User: A valine lies on a strand of my target, just ahead of a lysine-rich loop, in the site a minibinder is modelled to cover. The target is a DUF2796 domain-containing protein from Alphaproteobacteria.

Target sequence: MKYLVFFLVLINISGYCDNHDNHHHEDHDHHHEDETKKKSLKAHQHGIGILNIAQQNNTIIFEFELPGYDVVGFEYKARKKEDVKKVKQAINTLSEYNNMFVINDEAKCKEKSNNSDIIIEGNHTEFRSKYILTCSNISNITKIKINYFETFSNSKKLNVNIVSKKIAKTYKLFSDNNIIKVKNYF

Starting binder: QLSKEEIEYKFFLSLAKLLQLAKKAYPDKDIDDEELGKKIHDKIEEYYKKFGTFPNEEELEKMAKSL

In silico complex, binder last:
């Protein structure tokens, strides 16, 4: 009961569910050449990533889903030593959230954990990085600066989804418009 | 014991995915952004309360239709 109440308090909600989706299907291509999958270049297009931001209580999570091309300049499975090094360097860069985003200091956020990984499926790769922060003044989050485009120059656009109990909203960000104004979102 | 962090992550991911599916499938703007945030939270919280787990993509698609 205590951790059940703790779960309720941490999530702080009367209902509970978890899901994630793992979906990507909004458009894909698929043509496939050797593995019957598709590999194409369309819906999952180079230059377009996804950023998910979700908050509850004093916790906020950022998750990036990034085409391999945008991060390392290729989207095939790394096999050559040089390409493997690029993937390792990218994971190291992604492991520091300040390379990806900055929240205004008034929120007093601290990183609780992070994880960055590459997903390889056929000849298609995606980097996925997630960052969990706790903020002692979470309602004082008023802006989030996205550093992703400066960190990875092949990136062009992020489709952003923001959800809290107070709001659910989508945005499109670009390298020359990389600040999300979020006063009163959290 | 369940990892609290893993449950929290899956919860947050479900919220974001439901939003993405709702905006993709129903770009109508009958629901304001604040009401949508509450509805999304309620749907995911109700699912977890009932099933002890989180919805898969197909289940999220059904939820998006009913927002």
């Amino acid at each position: 009961m205590k951790y059940l109440v703790f779960f309720l308090v941490l999530i702080n909600i009367s209902g509970y569910c978890d899901n994630h989706d793992n979906h990507h299907h909004e458009d894909h291509d698929h043509h496939h050449e050797d593995e019957t999958k598709k590999k194409s270049l369309k819906a999952h297009q180079h230059g377009i990533g996804i950023l998910n931001i979700a908050q509850q209580n004093n916790t906020i999570i950022f998750e990036f889903e990034l085409p391999g091309y945008d991060v390392v300049g290729f989207e095939y499975k790394a096999r050559k030593k040089e390409d493997v090094k690029k993937v390792k360097q990218a994971i190291n860069t992604l492991s520091e959230y300040n390379n990806m985003f900055v929240i205004n200091d008034e929120a007093k956020c601290k990183e609780k954990s992070n994880n960055s990984d590459i997903i390889i499926e056929g000849n298609h790769t995606e980097f996925r990085s997630k960052y969990i922060l706790t903020c002692s003044n979470i309602s004082n989050i008023t802006k989030i600066k996205i550093n992703y485009f400066e960190t990875f120059s092949n990136s062009k656009k992020l489709n952003v989804n923001i959800v809290s109990k107070k709001i659910a909203k989508t945005y499109k960000l670009f390298s020359d418009n990389n600040i999300i104004k979020v006063k009163n979102y959290f | 014991q369940l990892s609290k962090e893993e449950i929290e992550y899956k919860f947050f991911l479900s919220l974001a995915k439901l939003l993405q599916l709702a905006k993709k499938a129903y770009p109508d703007k009958d629901i304001d952004d604040e009401e949508l945030g509450k509805k999304i939270h309620d749907k995911i919280e109700e699912y977890y309360k009932k099933f002890g787990t989180f919805p898969n993509e197909e289940e999220l698609e059904k939820m998006a239709k009913s927002l």

How do they meet?

Model: That valine is the target's Val163. Helix 1 of the 67-residue binder lies across the target's strands, while a loop and helix 2 meet the stretch from Val163 to Lys169. All structures here are computed rather than measured, as is every verdict on whether a mutation strengthens, weakens or maintains binding. Each trial is compared with the parent sequence, the best design so far.

User: What happens on mutating the binder's histidine 41 to phenylalanine, in helix 2?

Model: This is predicted to boost binding. His41 rests against the target's Val163, Ser164 and Lys165 and hydrogen-bonds to the Ser164 backbone. Phe41 gives up that bond but keeps all three neighbours and adds target Gln56 as the pose shifts. Broader packing may explain the gain in this setting. Phe41 is carried forward.

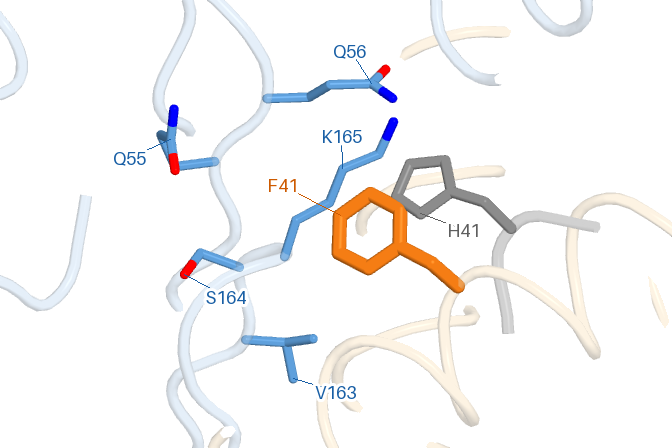
Histidine 41 to phenylalanine, with the old side chain gray, the new one orange, and target Gln55, Gln56, Val163, Ser164 and Lys165 blue. Each close-up shows one of several predicted models, with close polar atoms joined by dashes; only those that persist from model to model count as bonds in the text.

User: And next door, isoleucine 40 to phenylalanine?

Model: Binding is predicted to diminish greatly. Ile40 only grazes the target's Val163 and Ala168, whereas Phe40 has no lasting target contact and the binder adopts a different pose. Perhaps the rigid ring cannot fit the original arrangement.

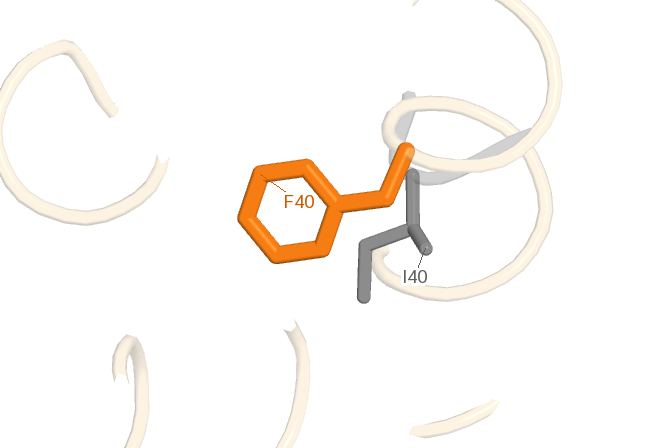
Isoleucine 40 to phenylalanine, with the old binder laid onto the new pose and no target residue near enough to draw.

User: What about leucine 15 to valine, in helix 1?

Model: That is predicted to diminish binding sharply. Both side chains touch target Val163, but the pose shifts: binder Glu5 loses target Ser113 and Ile132, and binder Glu8 loses its salt bridge to target Lys112. Other contacts form, and those of position 15 itself do not explain the drop.

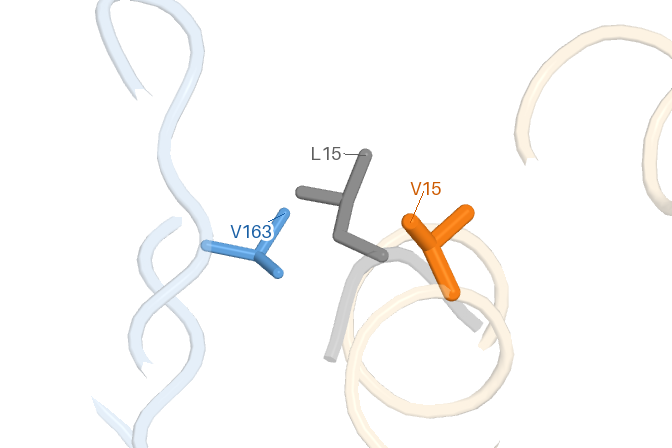
Leucine 15 to valine, beside target Val163.

User: How about phenylalanine 12 to tyrosine and leucine 19 to tryptophan in helix 1, with phenylalanine 41 to aspartate?

Model: Together they are predicted to diminish binding severely. In the parent sequence, Phe12 covers a target patch including Ala54 and Ile61, Leu19 another including Val163 and Ala168, and Phe41 reaches Lys165. The variant cannot be placed reliably, so its contacts are unknown. Adding polarity, bulk and charge at three packed positions may be too disruptive.

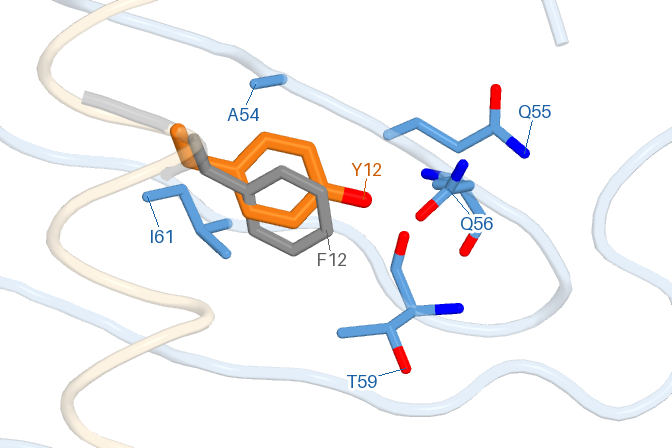
Phenylalanine 12 to tyrosine, laid onto the earlier pose beside target Ala54, Gln55, Gln56, Thr59 and Ile61.

User: Suppose helix 1 takes tyrosine 9 to glutamate, phenylalanine 12 to tyrosine and alanine 16 to leucine?

Model: This set is predicted to diminish binding. Position 9 trades its packing and a hydrogen bond to target Glu63 for a salt bridge with target Lys130. Tyr12 retains the target's Ala54 and Ile61 but loses Gln55, Gln56 and Thr59, while Leu16 extends beyond target Asn52 to Ala54 and Val163. Poorer packing at position 12 could be responsible, though it is not tested alone.

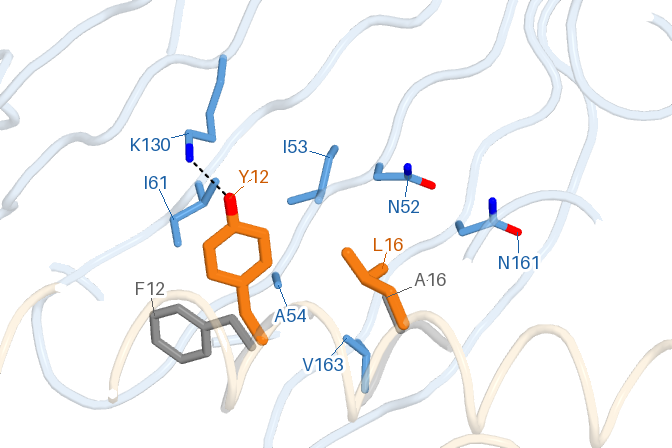
Phenylalanine 12 to tyrosine and alanine 16 to leucine near target Asn52, Ala54, Ile61 and Val163, with the old binder laid onto the new pose.

User: What of phenylalanine 12 to leucine, phenylalanine 51 to asparagine in helix 2, and serine 66 to glutamate in helix 3?

Model: The combination is predicted to boost binding. Leu12 keeps the ring's target partners, Ala54, Gln55, Gln56, Thr59 and Ile61, so this patch apparently needs no aromatic group. As the pose shifts, binder Leu13 gains target Asn52 and Glu63. Positions 51 and 66 make no stable target contact before or after, but may still contribute. All three mutations join the parent sequence.

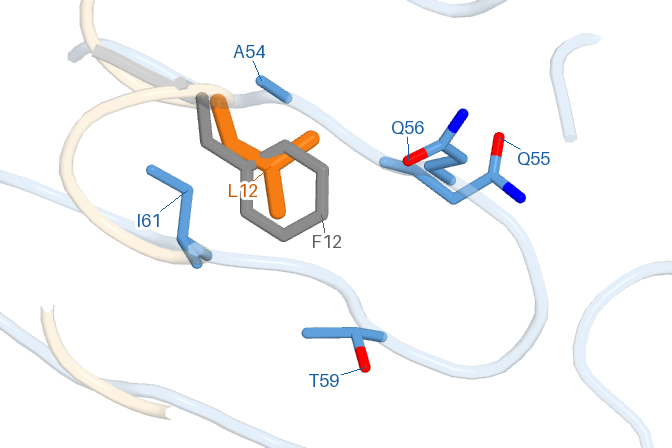
Phenylalanine 12 to leucine, among target Ala54, Gln55, Gln56, Thr59 and Ile61.

User: And phenylalanine 41 to tyrosine?

Model: The mutation is predicted to diminish binding. Tyr41 keeps the same packing partners and adds a hydrogen bond to the backbone of target Gln55. That bond may not repay the cost of stripping water from the hydroxyl.

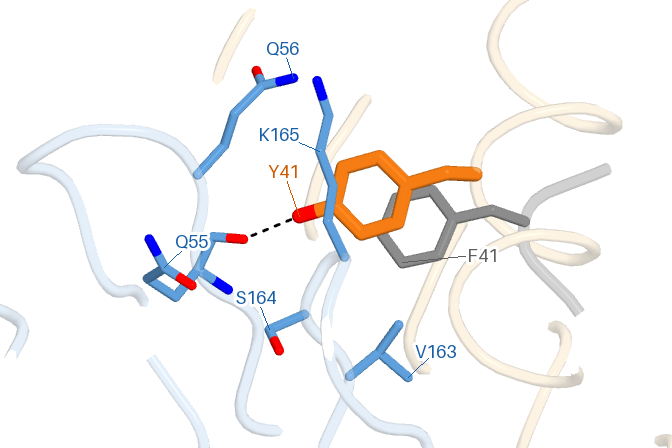
Phenylalanine 41 to tyrosine, near target Gln55, Gln56 and Val163.

User: What follows from phenylalanine 11 to threonine and lysine 24 to methionine in helix 1, plus glutamate 57 to methionine in helix 3?

Model: They are predicted to diminish binding greatly. Phe11 had touched target Phe6, Lys24 had brushed target Ser40, and Glu57 had met target Lys38 and Leu41. None of the replacements holds a steady contact. These outlying losses may add up, but their shares cannot be separated.

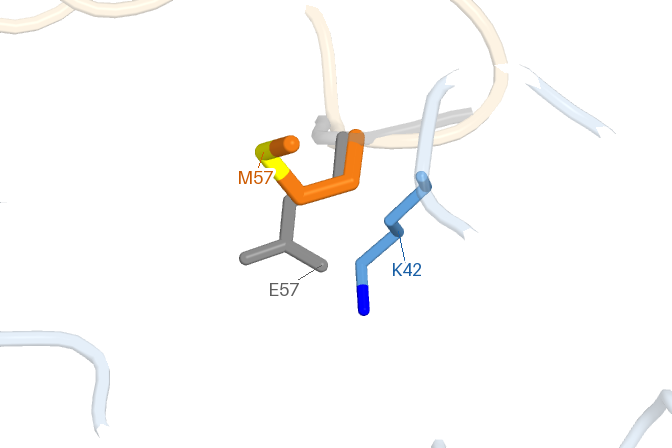
Glutamate 57 to methionine near target Lys42, with the old binder laid onto the new pose.

User: How about glutamine 20 to phenylalanine in helix 1, phenylalanine 41 to glutamine, and threonine 53 to leucine in a loop?

Model: Predicted binding diminishes steeply. Position 20 still meets target Asn161, but position 53 loses target Tyr16. Gln41 merely skims the target's Gln56 and Lys165, leaving Val163 and Ser164. A flexible amide plausibly fills this spot less well than a ring, although the other mutations may share the blame.

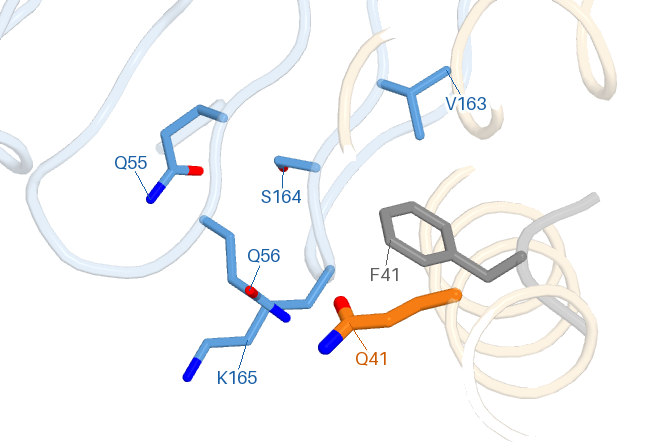
Phenylalanine 41 to glutamine, beside target Gln56, Val163, Ser164 and Lys165.

User: What about glutamate 8 to arginine and alanine 16 to glutamate in helix 1, with glutamate 34 to isoleucine in helix 2?

Model: These are predicted to diminish binding by a wide margin. Arg8 stays against target Thr59 but loses the hydrogen bond, and Ile34 keeps only a faint touch on target Lys166. Glu16 brings a negative charge close to target Glu63, making repulsion a reasonable suspect.

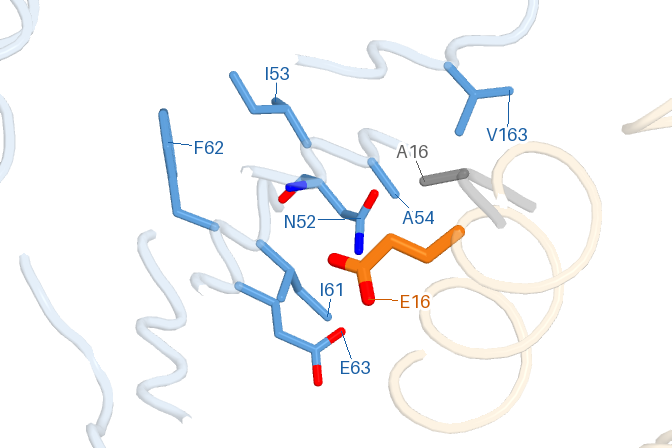
Alanine 16 to glutamate, near target Asn52, Ala54 and Glu63.

User: And glutamate 5 to arginine and glutamate 6 to methionine in helix 1, with aspartate 33 to asparagine in the following loop?

Model: Binding is predicted to diminish in this trial. Glu5 had contacted the target's Lys112, Ser113 and Ile132, whereas Arg5 puts a like charge beside Lys112. Asn33 keeps the backbone hydrogen bond to target Ala168 but loses the salt bridge to Lys169. Position 6 has no steady partner either way. The charge changes may account for the result.

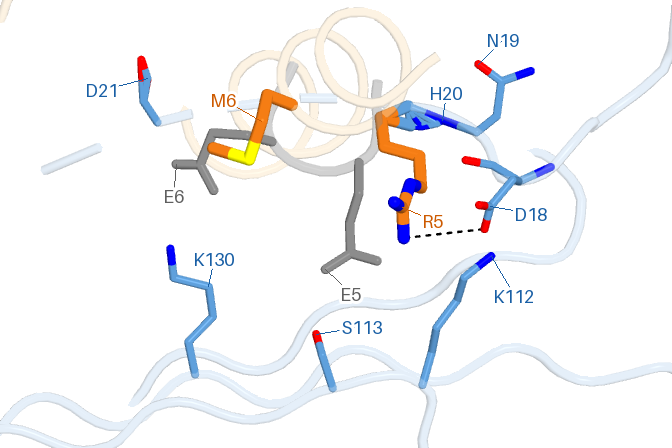
Glutamate 5 to arginine and glutamate 6 to methionine, with target residues including Lys112, Ser113 and Lys130.

User: What comes of tyrosine 9 to glutamate, alanine 16 to glycine and aspartate 33 to serine?

Model: This trio is predicted to boost binding. Glu9 exchanges tyrosine's hydrogen bond to target Glu63 for a salt bridge with target Lys130. Gly16 touches target Asn52 more lightly than alanine did, and Ser33 preserves the backbone bond to target Ala168 without the salt bridge. Binder Leu13 gains target Ile61 and Lys130, while binder Glu5 loses its contacts. Smaller side chains may let helix 1 settle differently, but no single mutation can be credited. All three are carried forward.

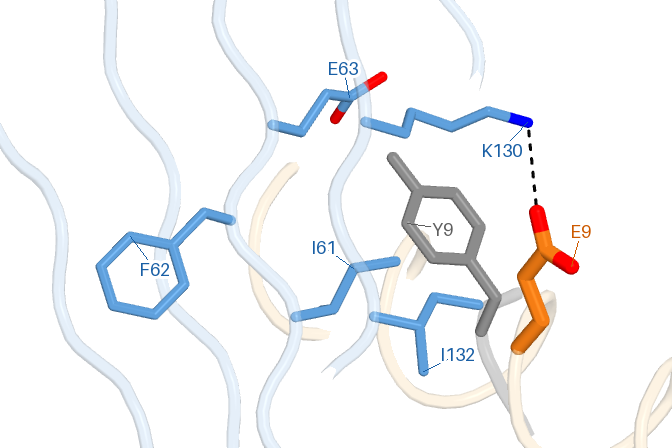
Tyrosine 9 to glutamate, near target Ile61, Glu63, Lys130 and Ile132.

User: How do aspartate 32 to isoleucine in the loop, glutamate 34 to tryptophan and phenylalanine 41 to leucine fare?

Model: They are predicted to diminish binding. Nonpolar Ile32 loses aspartate's hydrogen bonds to target Thr170, Trp34 leaves target Lys166 for Ile167 and Tyr185, and Leu41 no longer reaches target Val163. A new backbone bond between binder Ile31 and target Thr170 apparently does not compensate.

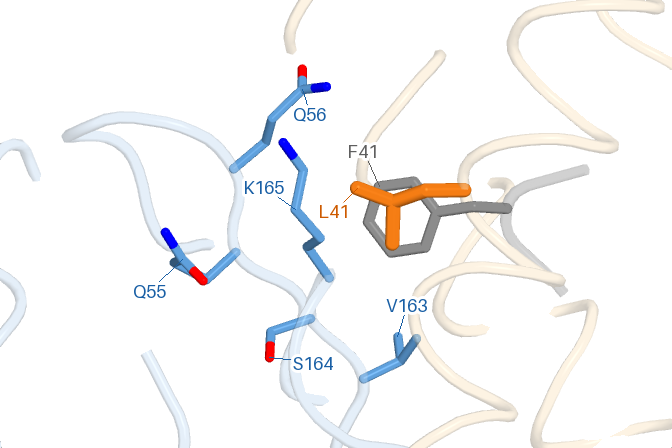
Phenylalanine 41 to leucine, beside target Gln56, Val163, Ser164 and Lys165.

User: What about leucine 15 to alanine, lysine 49 to threonine in helix 2, and glutamate 61 to alanine in helix 3?

Model: Binding is predicted to stay about the same, so the parent sequence stands. Leu15 by now only brushes the target's Ala54 and Val163, and Ala15 still brushes Val163. The other two positions lack stable target contacts. Valine's earlier penalty may therefore reflect that earlier pose, or its branched shape in a helix, more than its size.

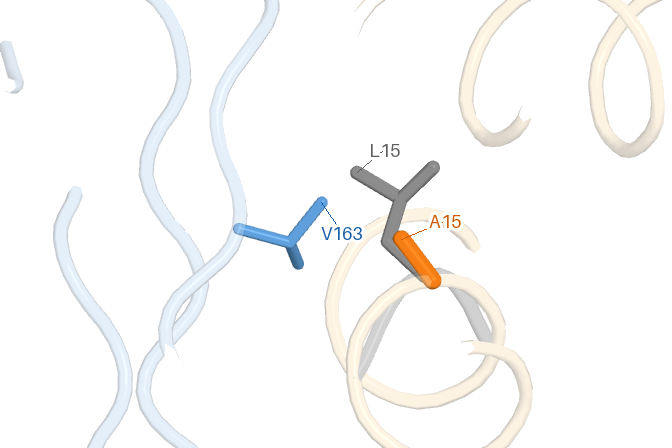
Leucine 15 to alanine near target Val163, with the old binder laid onto the new pose.

User: And glutamate 8 to arginine alone?

Model: Predicted binding is essentially unchanged, and Glu8 stays. Arginine loses the hydrogen bond to target Thr59 but still lies against it. This suggests that the earlier drop involving Arg8 came from its companion mutations, though the parent sequence has since changed.

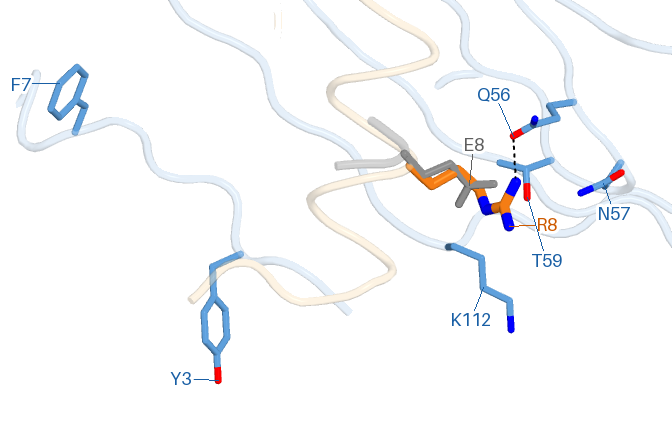
Glutamate 8 to arginine, near target Asn57, Thr59 and Lys112.

User: What does reverting phenylalanine 41 to histidine do?

Model: It is predicted to leave binding roughly level, and Phe41 is retained. His41 keeps the target's Ser164 and Lys165 but loses Gln56 and Val163. Binder Glu8 gains a salt bridge to target Lys112, possibly offsetting this. Phenylalanine's advantage thus seems to depend on the surrounding sequence.

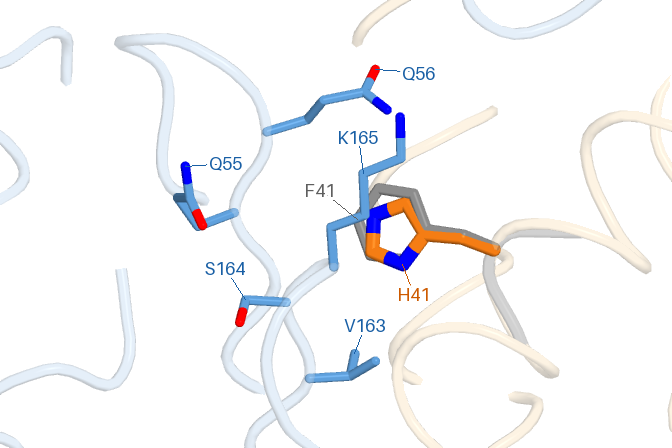
Phenylalanine 41 to histidine near target Gln56, Val163, Ser164 and Lys165, with the old binder laid onto the new pose.

User: How about glutamine 1 to tyrosine at the binder's tip, glutamate 9 to serine and glutamine 20 to tyrosine?

Model: These mutations are predicted to diminish binding. Ser9 cannot form the salt bridge to target Lys130. Tyr20 keeps target Ile50 but loses glutamine's hydrogen bonds to Asn52 and Glu65, and Tyr1 gains only a glancing touch on target Cys17 and Asp18. The lost polar pairings are the likeliest cause.

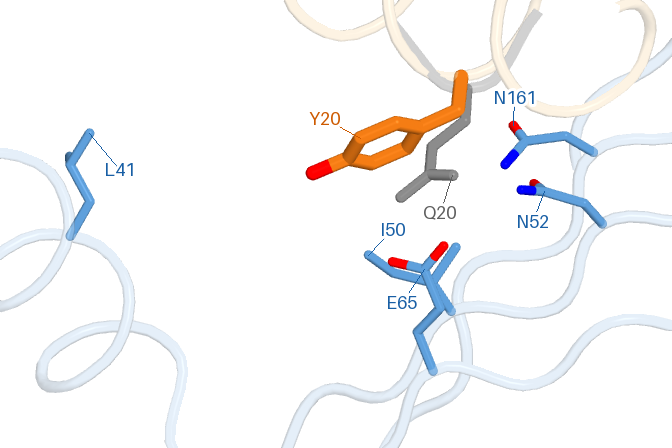
Glutamine 20 to tyrosine, near target Ile50, Asn52 and Glu65.

User: Which design is best overall?

Model: It is the parent sequence carrying Glu9, Leu12, Gly16, Ser33, Phe41, Asn51 and Glu66, which together are predicted to boost binding greatly over the start, with a confidently modelled interface.

Final binder: QLSKEEIEEKFLLSLGKLLQLAKKAYPDKDIDSEELGKKIFDKIEEYYKKNGTFPNEEELEKMAKEL

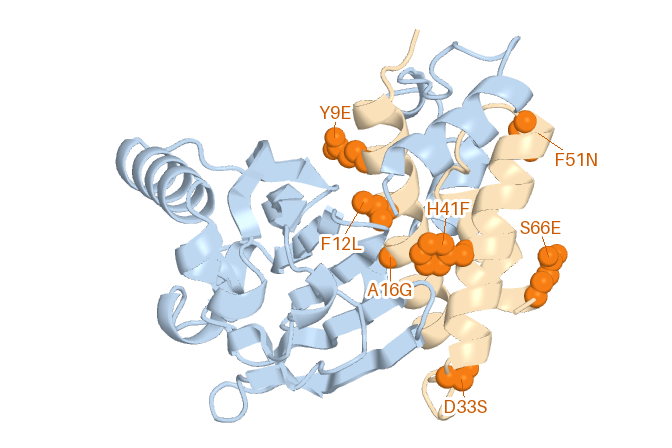
The final complex, with the target pale blue, the binder pale orange and side chains that differ from the start as orange spheres.

User: What does this target want from a binder?

Model: The predictions favor a nonpolar face against the target's strands: binder Leu12 on target Ala54 and Ile61, Leu13 on Ile61, Leu19 and Leu36 on Ala168, and Ile40 on Val163. They also favor a small residue at binder position 16 and phenylalanine at 41, where histidine does about as well in the final setting.

Around that face, they favor matched polar partners: binder Glu9 with target Lys130, Lys17 with Glu65, Gln20 with Asn52 and Glu65, and Asp32 with Thr170. Binder position 33 holds target Ala168 through its backbone with every side chain tried. Many of these preferences rest on grouped mutations or modelled contacts alone.

Single mutations argue against phenylalanine at binder position 40, valine at 15 and tyrosine at 41. Less directly, the predictions discourage tyrosine at 12, aspartate or glutamine at 41, and like charges beside the target's Glu63 or Lys112.